# Reworking a minibinder against a hemerythrin-like protein

Target, a hemerythrin-like domain-containing protein from an unclassified Acidobacteriota: MKATEKEGLARKVICDHDCLLENLRSLDHSLENIFYYGEVCSDMRGFGNLRQRCEELRQVLLKHIPEGEQMFAEVPQGRTACRLLPELVEDHRVMLRALEQSLKSLEALQNGQLIPEDLFSLQEQVRNFSARLQTHIRVVNQQVLPEIEAT

Starting binder, a 72-residue minibinder: MTLREKFSEVYRLIERASKEAGDDPEKLRRIREAQYRNGDIYAAAERGGLTDEERDAAFDALKATVLEILNS

A model of the two together, with the target as the first chain:
Amino acid sequence: MKATEKEGLARKVICDHDCLLENLRSLDHSLENIFYYGEVCSDMRGFGNLRQRCEELRQVLLKHIPEGEQMFAEVPQGRTACRLLPELVEDHRVMLRALEQSLKSLEALQNGQLIPEDLFSLQEQVRNFSARLQTHIRVVNQQVLPEIEAT
Amino acid sequence: MTLREKFSEVYRLIERASKEAGDDPEKLRRIREAQYRNGDIYAAAERGGLTDEERDAAFDALKATVLEILNS
């Protein structure tokens, strides 16, 4: 890959990471809203908003992953970062599965009787995903991107 | 009691009050307010904005309010 193409790809990945982090802040705000739902208020907007944030984040992530993995292929062999790449690729699969599971949980909650344990389970699922994505972005930015930019 | 146990206790009382309120608009209004308040206390406690004593007092006051609705 030419140097200008590598630089363009790295910039696109950085942009994607900024977009993902902005989406995570929106997700965190929407996650709080599920605790305001109750029997008297039949307003499911809290769950609908969270579902929409999860779906939007899934779409951004689906677009980002191929570009990120293309960039990983540009890491020179023998660099310390090469040892991280299998885990970073696996993170992509784990994160997509986690979003899909959260979307299924949200759909079930919108159609069933709501109990507090379901709210706590959903909160944990979404927080675990958010923490994994944030850590993933930090590792890529701090340990992978410099190996691309140095070439 | 844990934060989740306190929230759940009030949540179940709100659910019961809602079932017993029927179509009473004043009870339904108060129950809705209690529901939002329960979420507010949970969110504030999660952010670390309340000591354990403060959060427990807030949940206990809310529990008393919901019990009052149930008995009215």
């Amino acid at each position: 890959m030419k140097a200008t193409e590598k630089e363009g790809l790295a910039r696109k990945v950085i942009c994607d990471h900024d977009c993902l982090l902005e989406n995570l802040r929106s997700l965190d705000h929407s996650l709080e809203n599920i605790f305001y739902y109750g029997e008297v208020c039949s307003d499911m907007r809290g769950f609908g908003n969270l579902r929409q944030r999860c779906e939007e984040l899934r779409q951004v992530l689906l677009k980002h992953i191929p570009e990120g993995e293309q960039m990983f292929a540009e890491v020179p062999q023998g660099r310390t970062a090469c040892r991280l790449l299998p885990e970073l690729v696996e993170d992509h699969r784990v994160m997509l599965r986690a979003l899909e599971q959260s979307l299924k949980s949200l759909e079930a909650l919108q159609n069933g009787q709501l109990i507090p344990e379901d709210l706590f389970s959903l909160q944990e699922q979404v927080r675990n995903f958010s923490a994994r994505l944030q850590t993933h972005i930090r590792v890529v930015n701090q340990q992978v991107l410099p190996e691309i930019e140095a070439t | 009691m844990t934060l989740r146990e306190k929230f759940s206790e009030v949540y179940r009382l709100i659910e019961r009050a809602s079932k017993e309120a029927g179509d009473d608009p004043e009870k339904l209004r108060r129950i809705r307010e209690a529901q939002y308040r329960n979420g507010d206390i949970y969110a504030a406690a999660e952010r670390g904005g309340l000591t354990d004593e403060e959060r427990d007092a807030a949940f206990d006051a809310l529990k008393a309010t919901v019990l009052e609705i149930l008995n009215s």

The binder uses its first two helices. Helix 1 lays Arg4, Phe7, Ser8, Tyr11, Arg12 and Glu15 along target residues Gln113 to Phe120. Helix 2 sets Ile31, Gln35, Tyr36, Tyr42, Ala43, Glu46 and Arg47 against target residues Glu32 to Cys41, plus Gln123 and Arg127. The site mixes greasy and aromatic side chains (Phe35, Tyr36, Leu119, Phe120) with charged ones (Glu32, Glu39, Glu117, Arg127).

Structures and binding effects here are all computed predictions, not measurements. Each mutant is compared with the incumbent, the best design so far, and replaces it only if it is predicted to bind better. Substitutions come in pairs, so an outcome belongs to the pair.

## R4T and Y11N

Do R4T and Y11N together make this binder stickier to the target?

No, far less sticky, by prediction. In the incumbent, binder Arg4 packs on target Phe120 and binder Tyr11 on target Pro116. The mutant has no pose that can be trusted, so its own contacts can't be read. Both replacements are smaller, and Asn11 swaps an aromatic ring for a polar group, which probably leaves the greasy surface poorly covered.

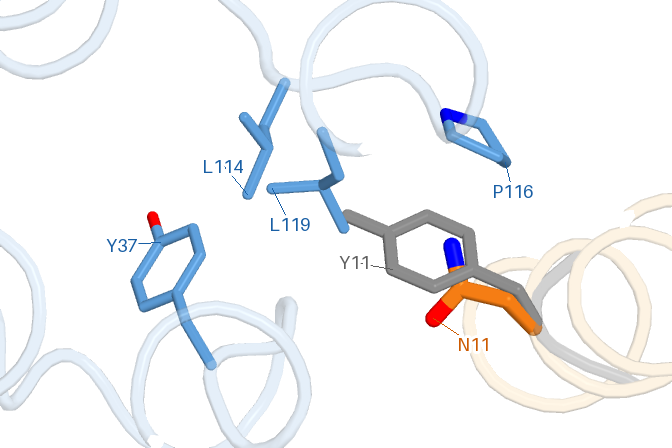
Y11N laid onto the earlier design's pose, with target Tyr37, Leu114, Pro116 and Leu119; old side chain gray, new one orange, target residues blue. In every panel, a dashed line is a polar contact in that particular model; the text counts only contacts that most of the models share.

## Y11F and E15K

Is complex formation with the target favoured or disfavoured by Y11F plus E15K?

Favoured, the model predicts, and this mutant becomes the incumbent. Tyr11 touches only target Pro116; Phe11 packs on Leu114, Ile115, Pro116 and Leu119. Glu15 hydrogen-bonds to target Gln113 but sits near Glu39, a like charge. Lys15 packs on Gln113 and hydrogen-bonds to the backbone of Leu114. A likely reason is a greasier ring on a greasy patch and the end of a charge clash, though the two effects can't be separated.

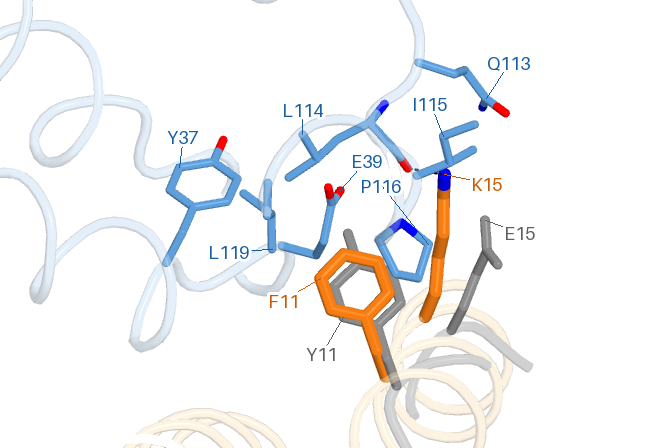
Y11F and E15K, with target Tyr37, Glu39, Gln113, Leu114, Ile115, Pro116 and Leu119.

## F11R and R12E

Do F11R and R12E leave binding unchanged?

No, predicted binding goes down, and by a lot. Phe11 is the ring that covers target Leu114 to Pro116 and Leu119, while binder Arg12 packs on Pro116 and forms a salt bridge with target Glu117. The mutant yields no reliable pose. Charge probably suits the greasy patch badly, and Glu12 would face Glu117 with the same sign.

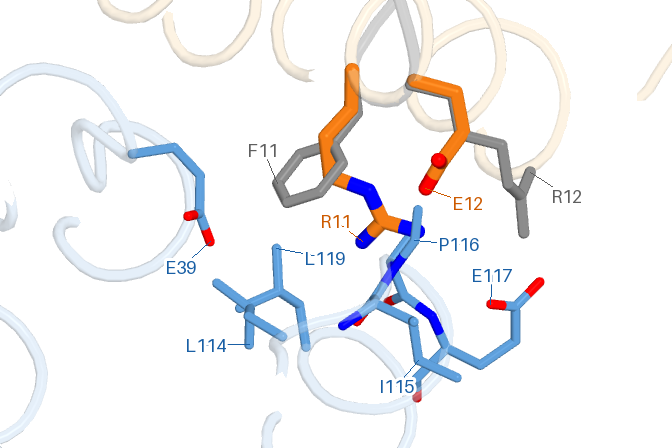
F11R and R12E laid onto the earlier design's pose, with target Glu39, Leu114, Ile115, Pro116, Glu117 and Leu119.

## R4Y and F7Q

Say whether R4Y with F7Q hurts or helps the binder's binding to the target.

It hurts, with a large predicted loss. Binder Arg4 now packs on target Phe120 and pairs with Glu124, and binder Phe7 packs on Phe35, Leu119 and Phe120. The model can't place the mutant with confidence. Tyr4 gives up the positive charge and Gln7 puts a polar group among greasy side chains; either could plausibly contribute.

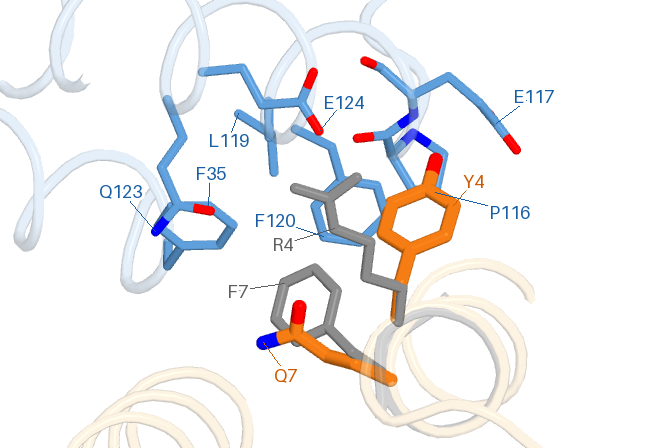
R4Y and F7Q laid onto the earlier design's pose, with target Phe35, Pro116, Glu117, Leu119, Phe120, Gln123 and Glu124.

## K15H and R47L

Do K15H and R47L make this binder stickier to the target?

No, much less sticky, according to the prediction. Lys15 packs on target Gln113 and hydrogen-bonds to the backbone of Leu114; binder Arg47 forms a salt bridge with target Glu32. No dependable pose emerges for the mutant. Leu47 can't carry the charge that pairs with Glu32, which may be part of the cost.

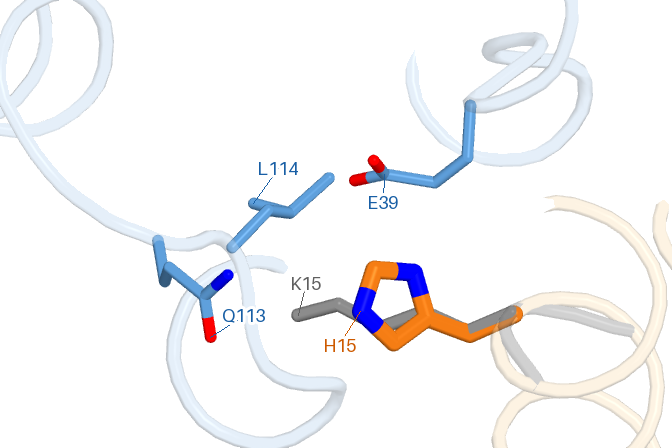
K15H laid onto the earlier design's pose, with target Glu39, Gln113 and Leu114.

## K15M and Y36A

Is complex formation favoured or disfavoured by K15M together with Y36A?

Strongly disfavoured, in the model's estimate. Lys15 has the same contacts as before, and binder Tyr36 packs on the target's own Tyr36. The mutant's pose is too uncertain to interpret. Met15 has no charge or hydrogen-bonding group like lysine's, and Ala36 is a small stub where a ring had been, so both sites probably lose something.

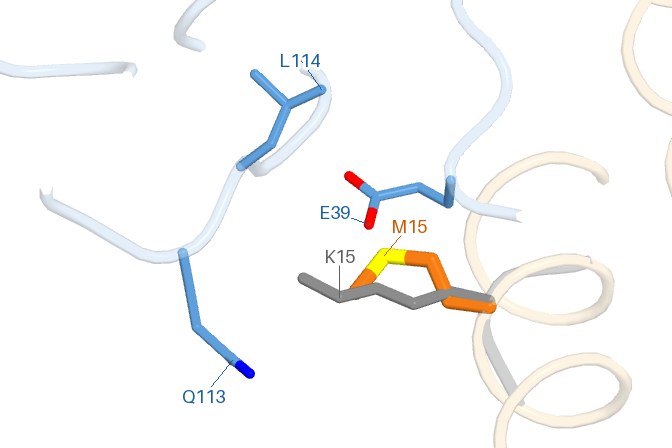
K15M laid onto the earlier design's pose, with target Glu39, Gln113 and Leu114.

## F7W and Y36W

Do F7W and Y36W leave binding unchanged?

No, predicted binding drops sharply. Here the mutant can be read. Trp7 keeps target Leu119 and Phe120, gains Pro116 and loses Phe35. Trp36 moves from target Tyr36 to Tyr37. Elsewhere, Arg4 packs on Glu124, but Phe11 loses Ile115 and Glu46 loses its hydrogen bond to Gln123. Both sites stay aromatic, so the extra bulk of tryptophan is the likelier problem.

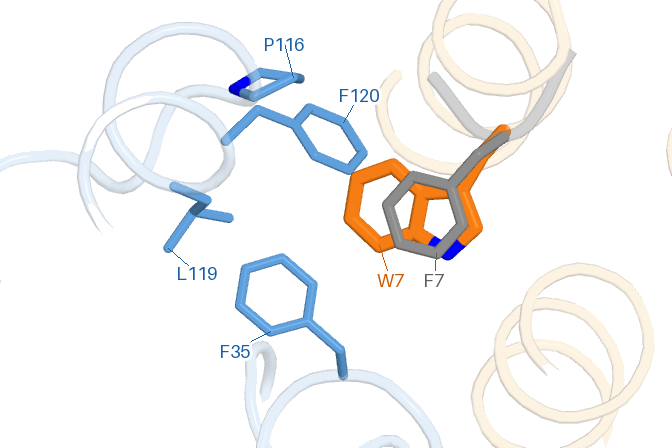
F7W, with target Phe35, Pro116, Leu119 and Phe120.

## F11H and E46K

Say whether F11H with E46K hurts or helps binding to the target.

It hurts, and the predicted damage is large. Phe11 covers its greasy patch, and binder Glu46 hydrogen-bonds to target Gln123 and forms a salt bridge with Arg127. The mutant has no settled pose. His11 is more polar than phenylalanine, and Lys46 would set positive against positive at Arg127, a plausible source of trouble.

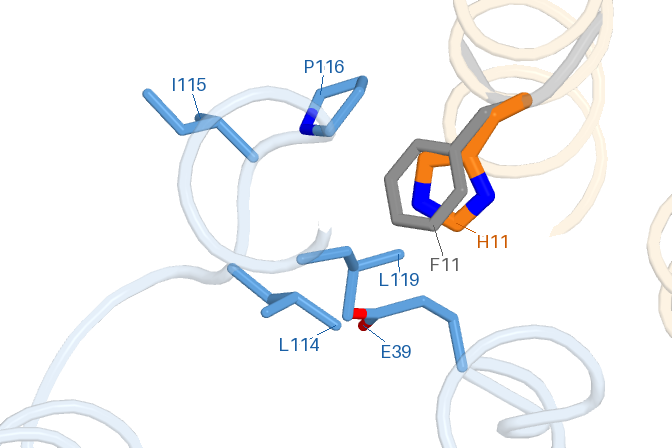
F11H laid onto the earlier design's pose, with target Glu39, Leu114, Ile115, Pro116 and Leu119.

## R4E and E46Y

Do R4E and E46Y make this binder stickier to the target?

No, far less so, the model predicts. Arg4 pairs with target Glu124, and Glu46 with target Arg127. The substitutions reverse the first charge and remove the second, and the model finds no convincing pose. Losing two opposite-charge pairings at once is a reasonable, unproven explanation.

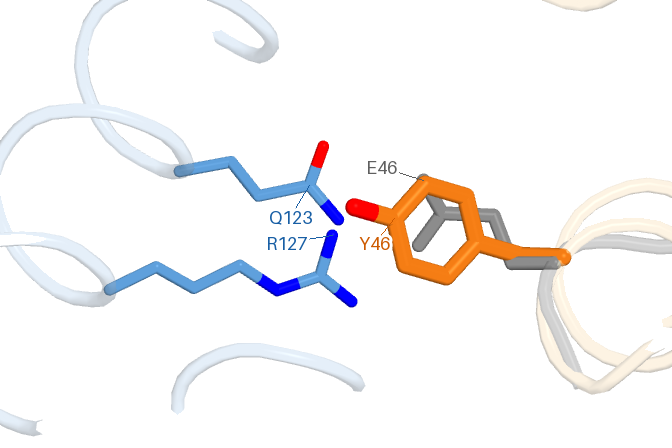
E46Y laid onto the earlier design's pose, with target Gln123 and Arg127.

## R12V and L28V

Is complex formation favoured or disfavoured by R12V plus L28V?

Neither; predicted formation is about the same, and the incumbent stays. Val12 has no steady contact with the target, so the packing on Pro116 and the salt bridge with Glu117 are gone. Binder residue 28 only grazes the target either way, Val40 before and Cys41 after. The Arg12 contacts may therefore add little, unless L28V quietly makes up for them.

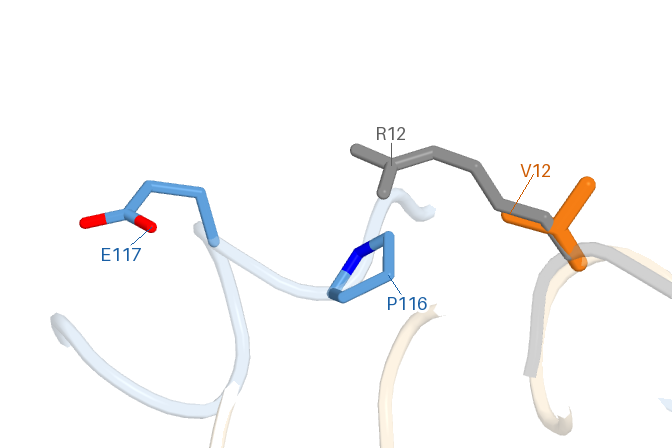
R12V, with target Pro116 and Glu117.

## F11N and S18R

Do F11N and S18R leave binding unchanged?

No, predicted binding falls a long way. Phe11 again has four target neighbours to lose, while binder Ser18 merely brushes Glu39 and Val40. The mutant's placement isn't trustworthy. Polar Asn11 probably suits the greasy patch poorly; the effect of Arg18 can't be told apart.

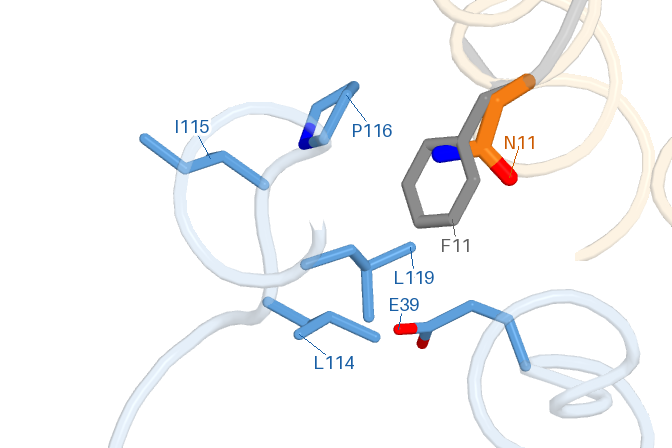
F11N laid onto the earlier design's pose, with target Glu39, Leu114, Ile115, Pro116 and Leu119.

## F11V and R32P

Say whether F11V with R32P hurts or helps the binder's binding.

It hurts badly, by prediction. The binder lands elsewhere: Val11 packs on target Pro66, Glu69 and Gln70, and Pro32 on Leu62. Before, Phe11 held its usual patch and binder Arg32 lightly touched Val40 and Cys41. Proline tends to disrupt helices, and residue 32 lies in helix 2, so that may matter as much as the smaller Val11.

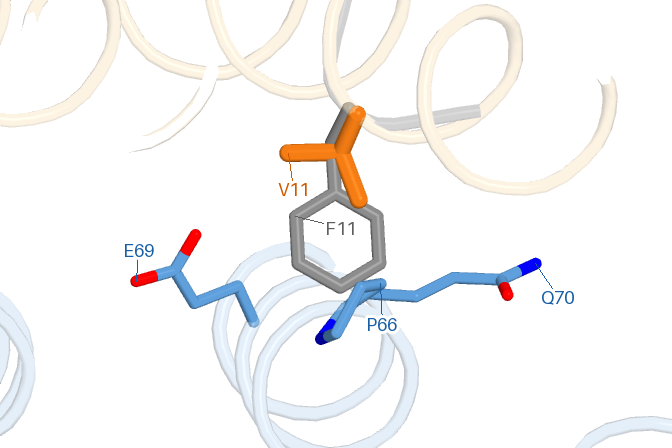
F11V, with the old binder laid onto the new pose and target Pro66, Glu69 and Gln70.

## Q35K and D40A

Do Q35K and D40A make this binder stickier to the target?

No, they make it far less sticky in the prediction. Binder Gln35 packs on target Tyr37, and binder Asp40 just reaches target Tyr36. The mutant has no firm pose. Contacts this modest don't explain so large a loss.

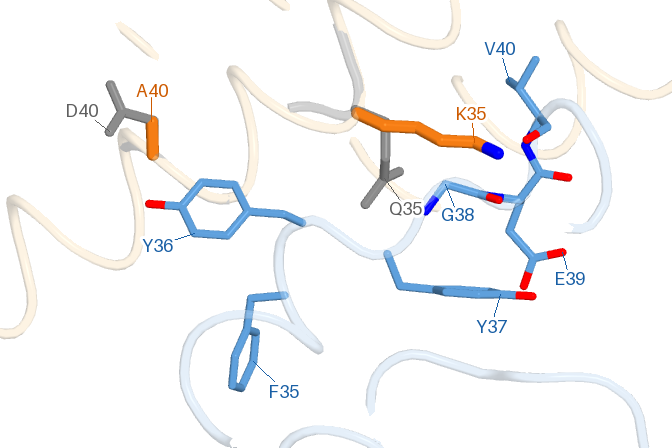
Q35K and D40A laid onto the earlier design's pose, with target Phe35, Tyr36, Tyr37, Gly38, Glu39 and Val40.

## S8H and E46K

Is complex formation favoured or disfavoured by S8H together with E46K?

Heavily disfavoured, as modelled. Small Ser8 packs on target Pro116, and Glu46 has its links to Gln123 and Arg127. No believable pose results. His8 may be too bulky for its spot, and Lys46 again brings a like charge to Arg127.

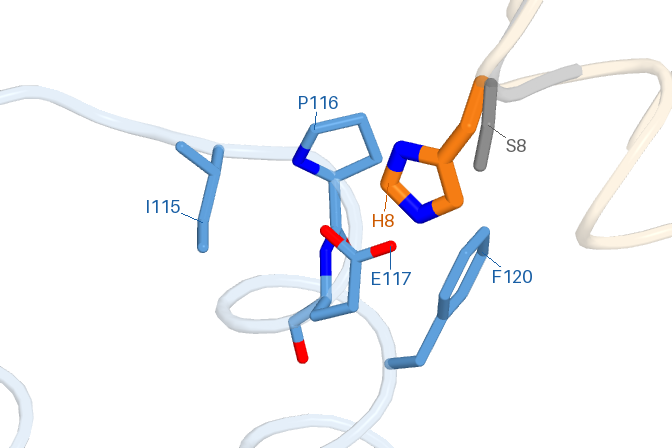
S8H laid onto the earlier design's pose, with target Ile115, Pro116, Glu117 and Phe120.

## S18I and Y42S

Do S18I and Y42S leave binding unchanged?

No, predicted binding goes down steeply. Binder Tyr42 packs on target Phe35 and Phe120 and hydrogen-bonds to Gln123, whereas Ser18 has only glancing contact. The mutant can't be placed reliably. Ser42 has no ring to set against two phenylalanines, a likely part of the loss.

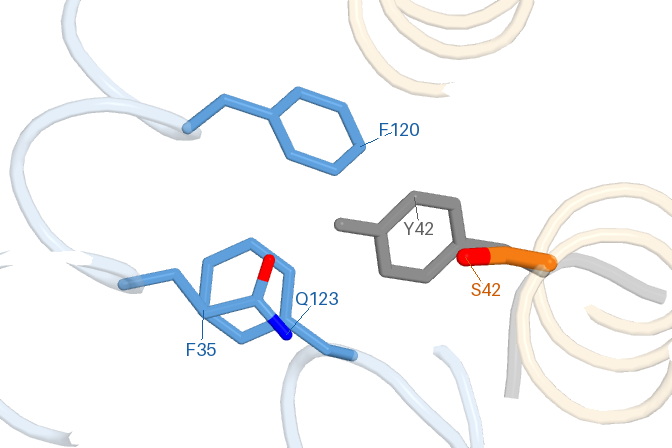
Y42S, with target Phe35, Phe120 and Gln123.

## R12H and Y42H

Say whether R12H with Y42H hurts or helps binding to the target.

It hurts: binding is predicted to be worse, though not drastically. His12 keeps target Pro116 but loses the salt bridge with Glu117. His42 keeps Phe35 but loses Phe120 and the hydrogen bond to Gln123. Arg4 also loses Glu124, and Phe11 loses Ile115 and Leu119. New contacts from Lys15 to Glu39, Gln35 to Gly38 and Asp40 to Tyr36 don't seem to make up for this.

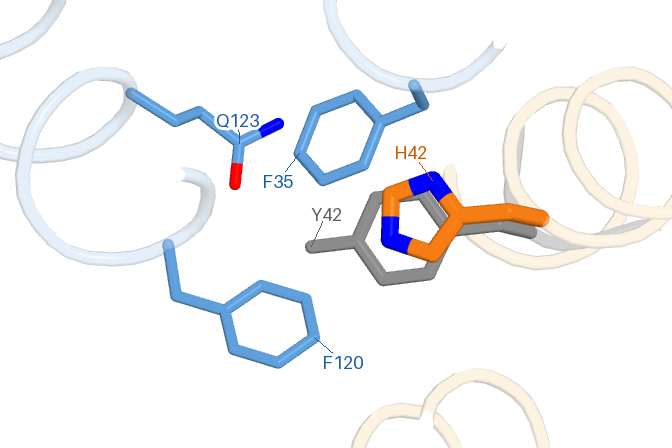
Y42H, with target Phe35, Phe120 and Gln123.

## R4E and F7M

Do R4E and F7M make this binder stickier to the target?

No, much less sticky, in the model's view. Arg4 pairs with target Glu124, and Phe7 packs on Phe35, Leu119 and Phe120. The mutant gives no pose worth reading. Glu4 would face Glu124 with the same charge, and Met7 is greasy but not aromatic; the first looks the plainer fault.

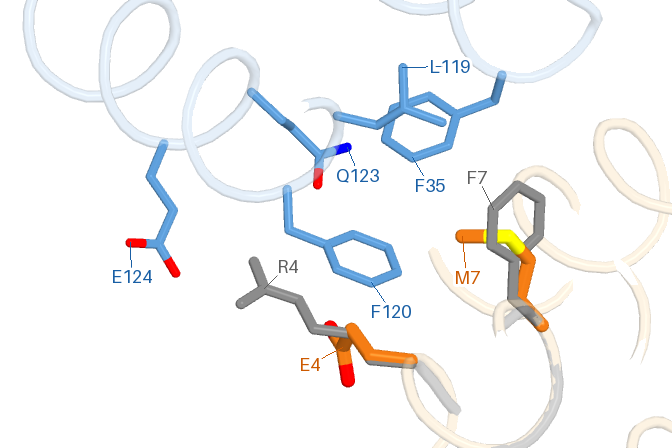
R4E and F7M laid onto the earlier design's pose, with target Phe35, Leu119, Phe120, Gln123 and Glu124.

## Y36L and A43H

Is complex formation favoured or disfavoured by Y36L plus A43H?

Favoured, by prediction, and both substitutions are carried forward. Leu36 still packs on target Tyr36. Ala43 touches only target Glu32; His43 packs on Glu32, Phe35 and Tyr36 and hydrogen-bonds to the backbone of Glu32. Binder Arg32 also gains a salt bridge with target Asp43, and Asp40 a hydrogen bond to Tyr36. The larger, more polar His43 probably helps, but Leu36 isn't tested alone.

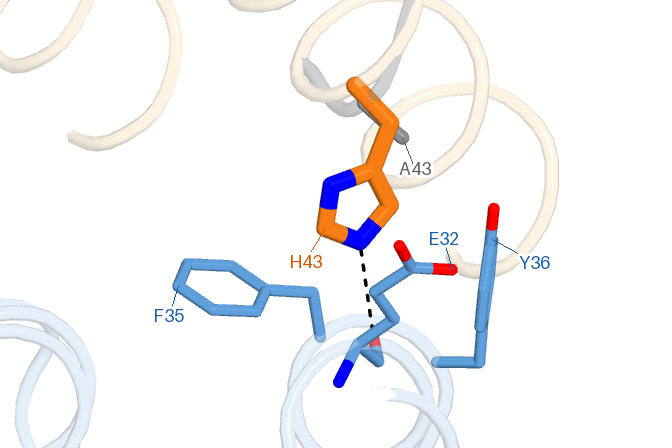
A43H, with target Glu32, Phe35 and Tyr36.

## The design that comes out on top

The last incumbent is the overall best by prediction, with Y11F, E15K, Y36L and A43H added to the start: MTLREKFSEVFRLIKRASKEAGDDPEKLRRIREAQLRNGDIYHAAERGGLTDEERDAAFDALKATVLEILNS

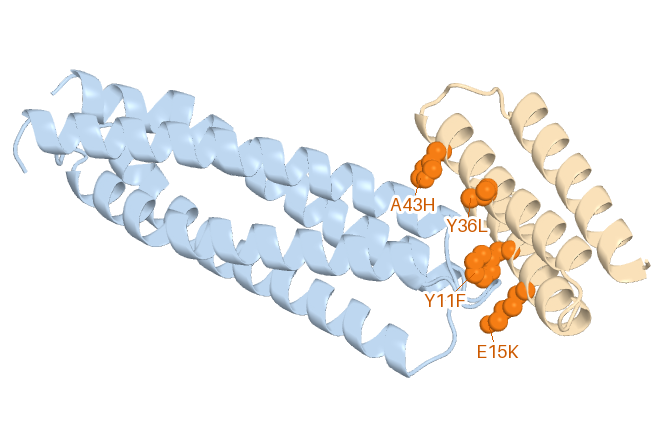
The whole final complex, target pale blue and binder pale orange, with side chains that differ from the start as orange spheres.

## What this target wants from a binder

The predictions favor a greasy, aromatic core. Binder position 11 does best as phenylalanine against Leu114 to Pro116 and Leu119; Asn, Arg, His and Val all appear in far weaker mutants. Position 7 also favors phenylalanine over Gln, Trp or Met, and position 42 favors tyrosine over Ser or His. Position 36 accepts leucine, while Ala and Trp there accompany large losses.

Around that core, charge should complement the target: Arg4 near Glu124, Lys15 near Glu39, and Glu46 near Arg127. Every mutant that changes one of these in the improved design is predicted to be far weaker. Arg12 looks more forgiving, since valine there, alongside L28V, costs nothing noticeable. His43 is worth keeping for its reach to Glu32, Phe35 and Tyr36.

Avoid polar or charged side chains at position 11, like charges facing Glu124 or Arg127, and proline within helix 2. Hold all this with some doubt: every substitution was tried with a partner, so repeated patterns count for more than any single result.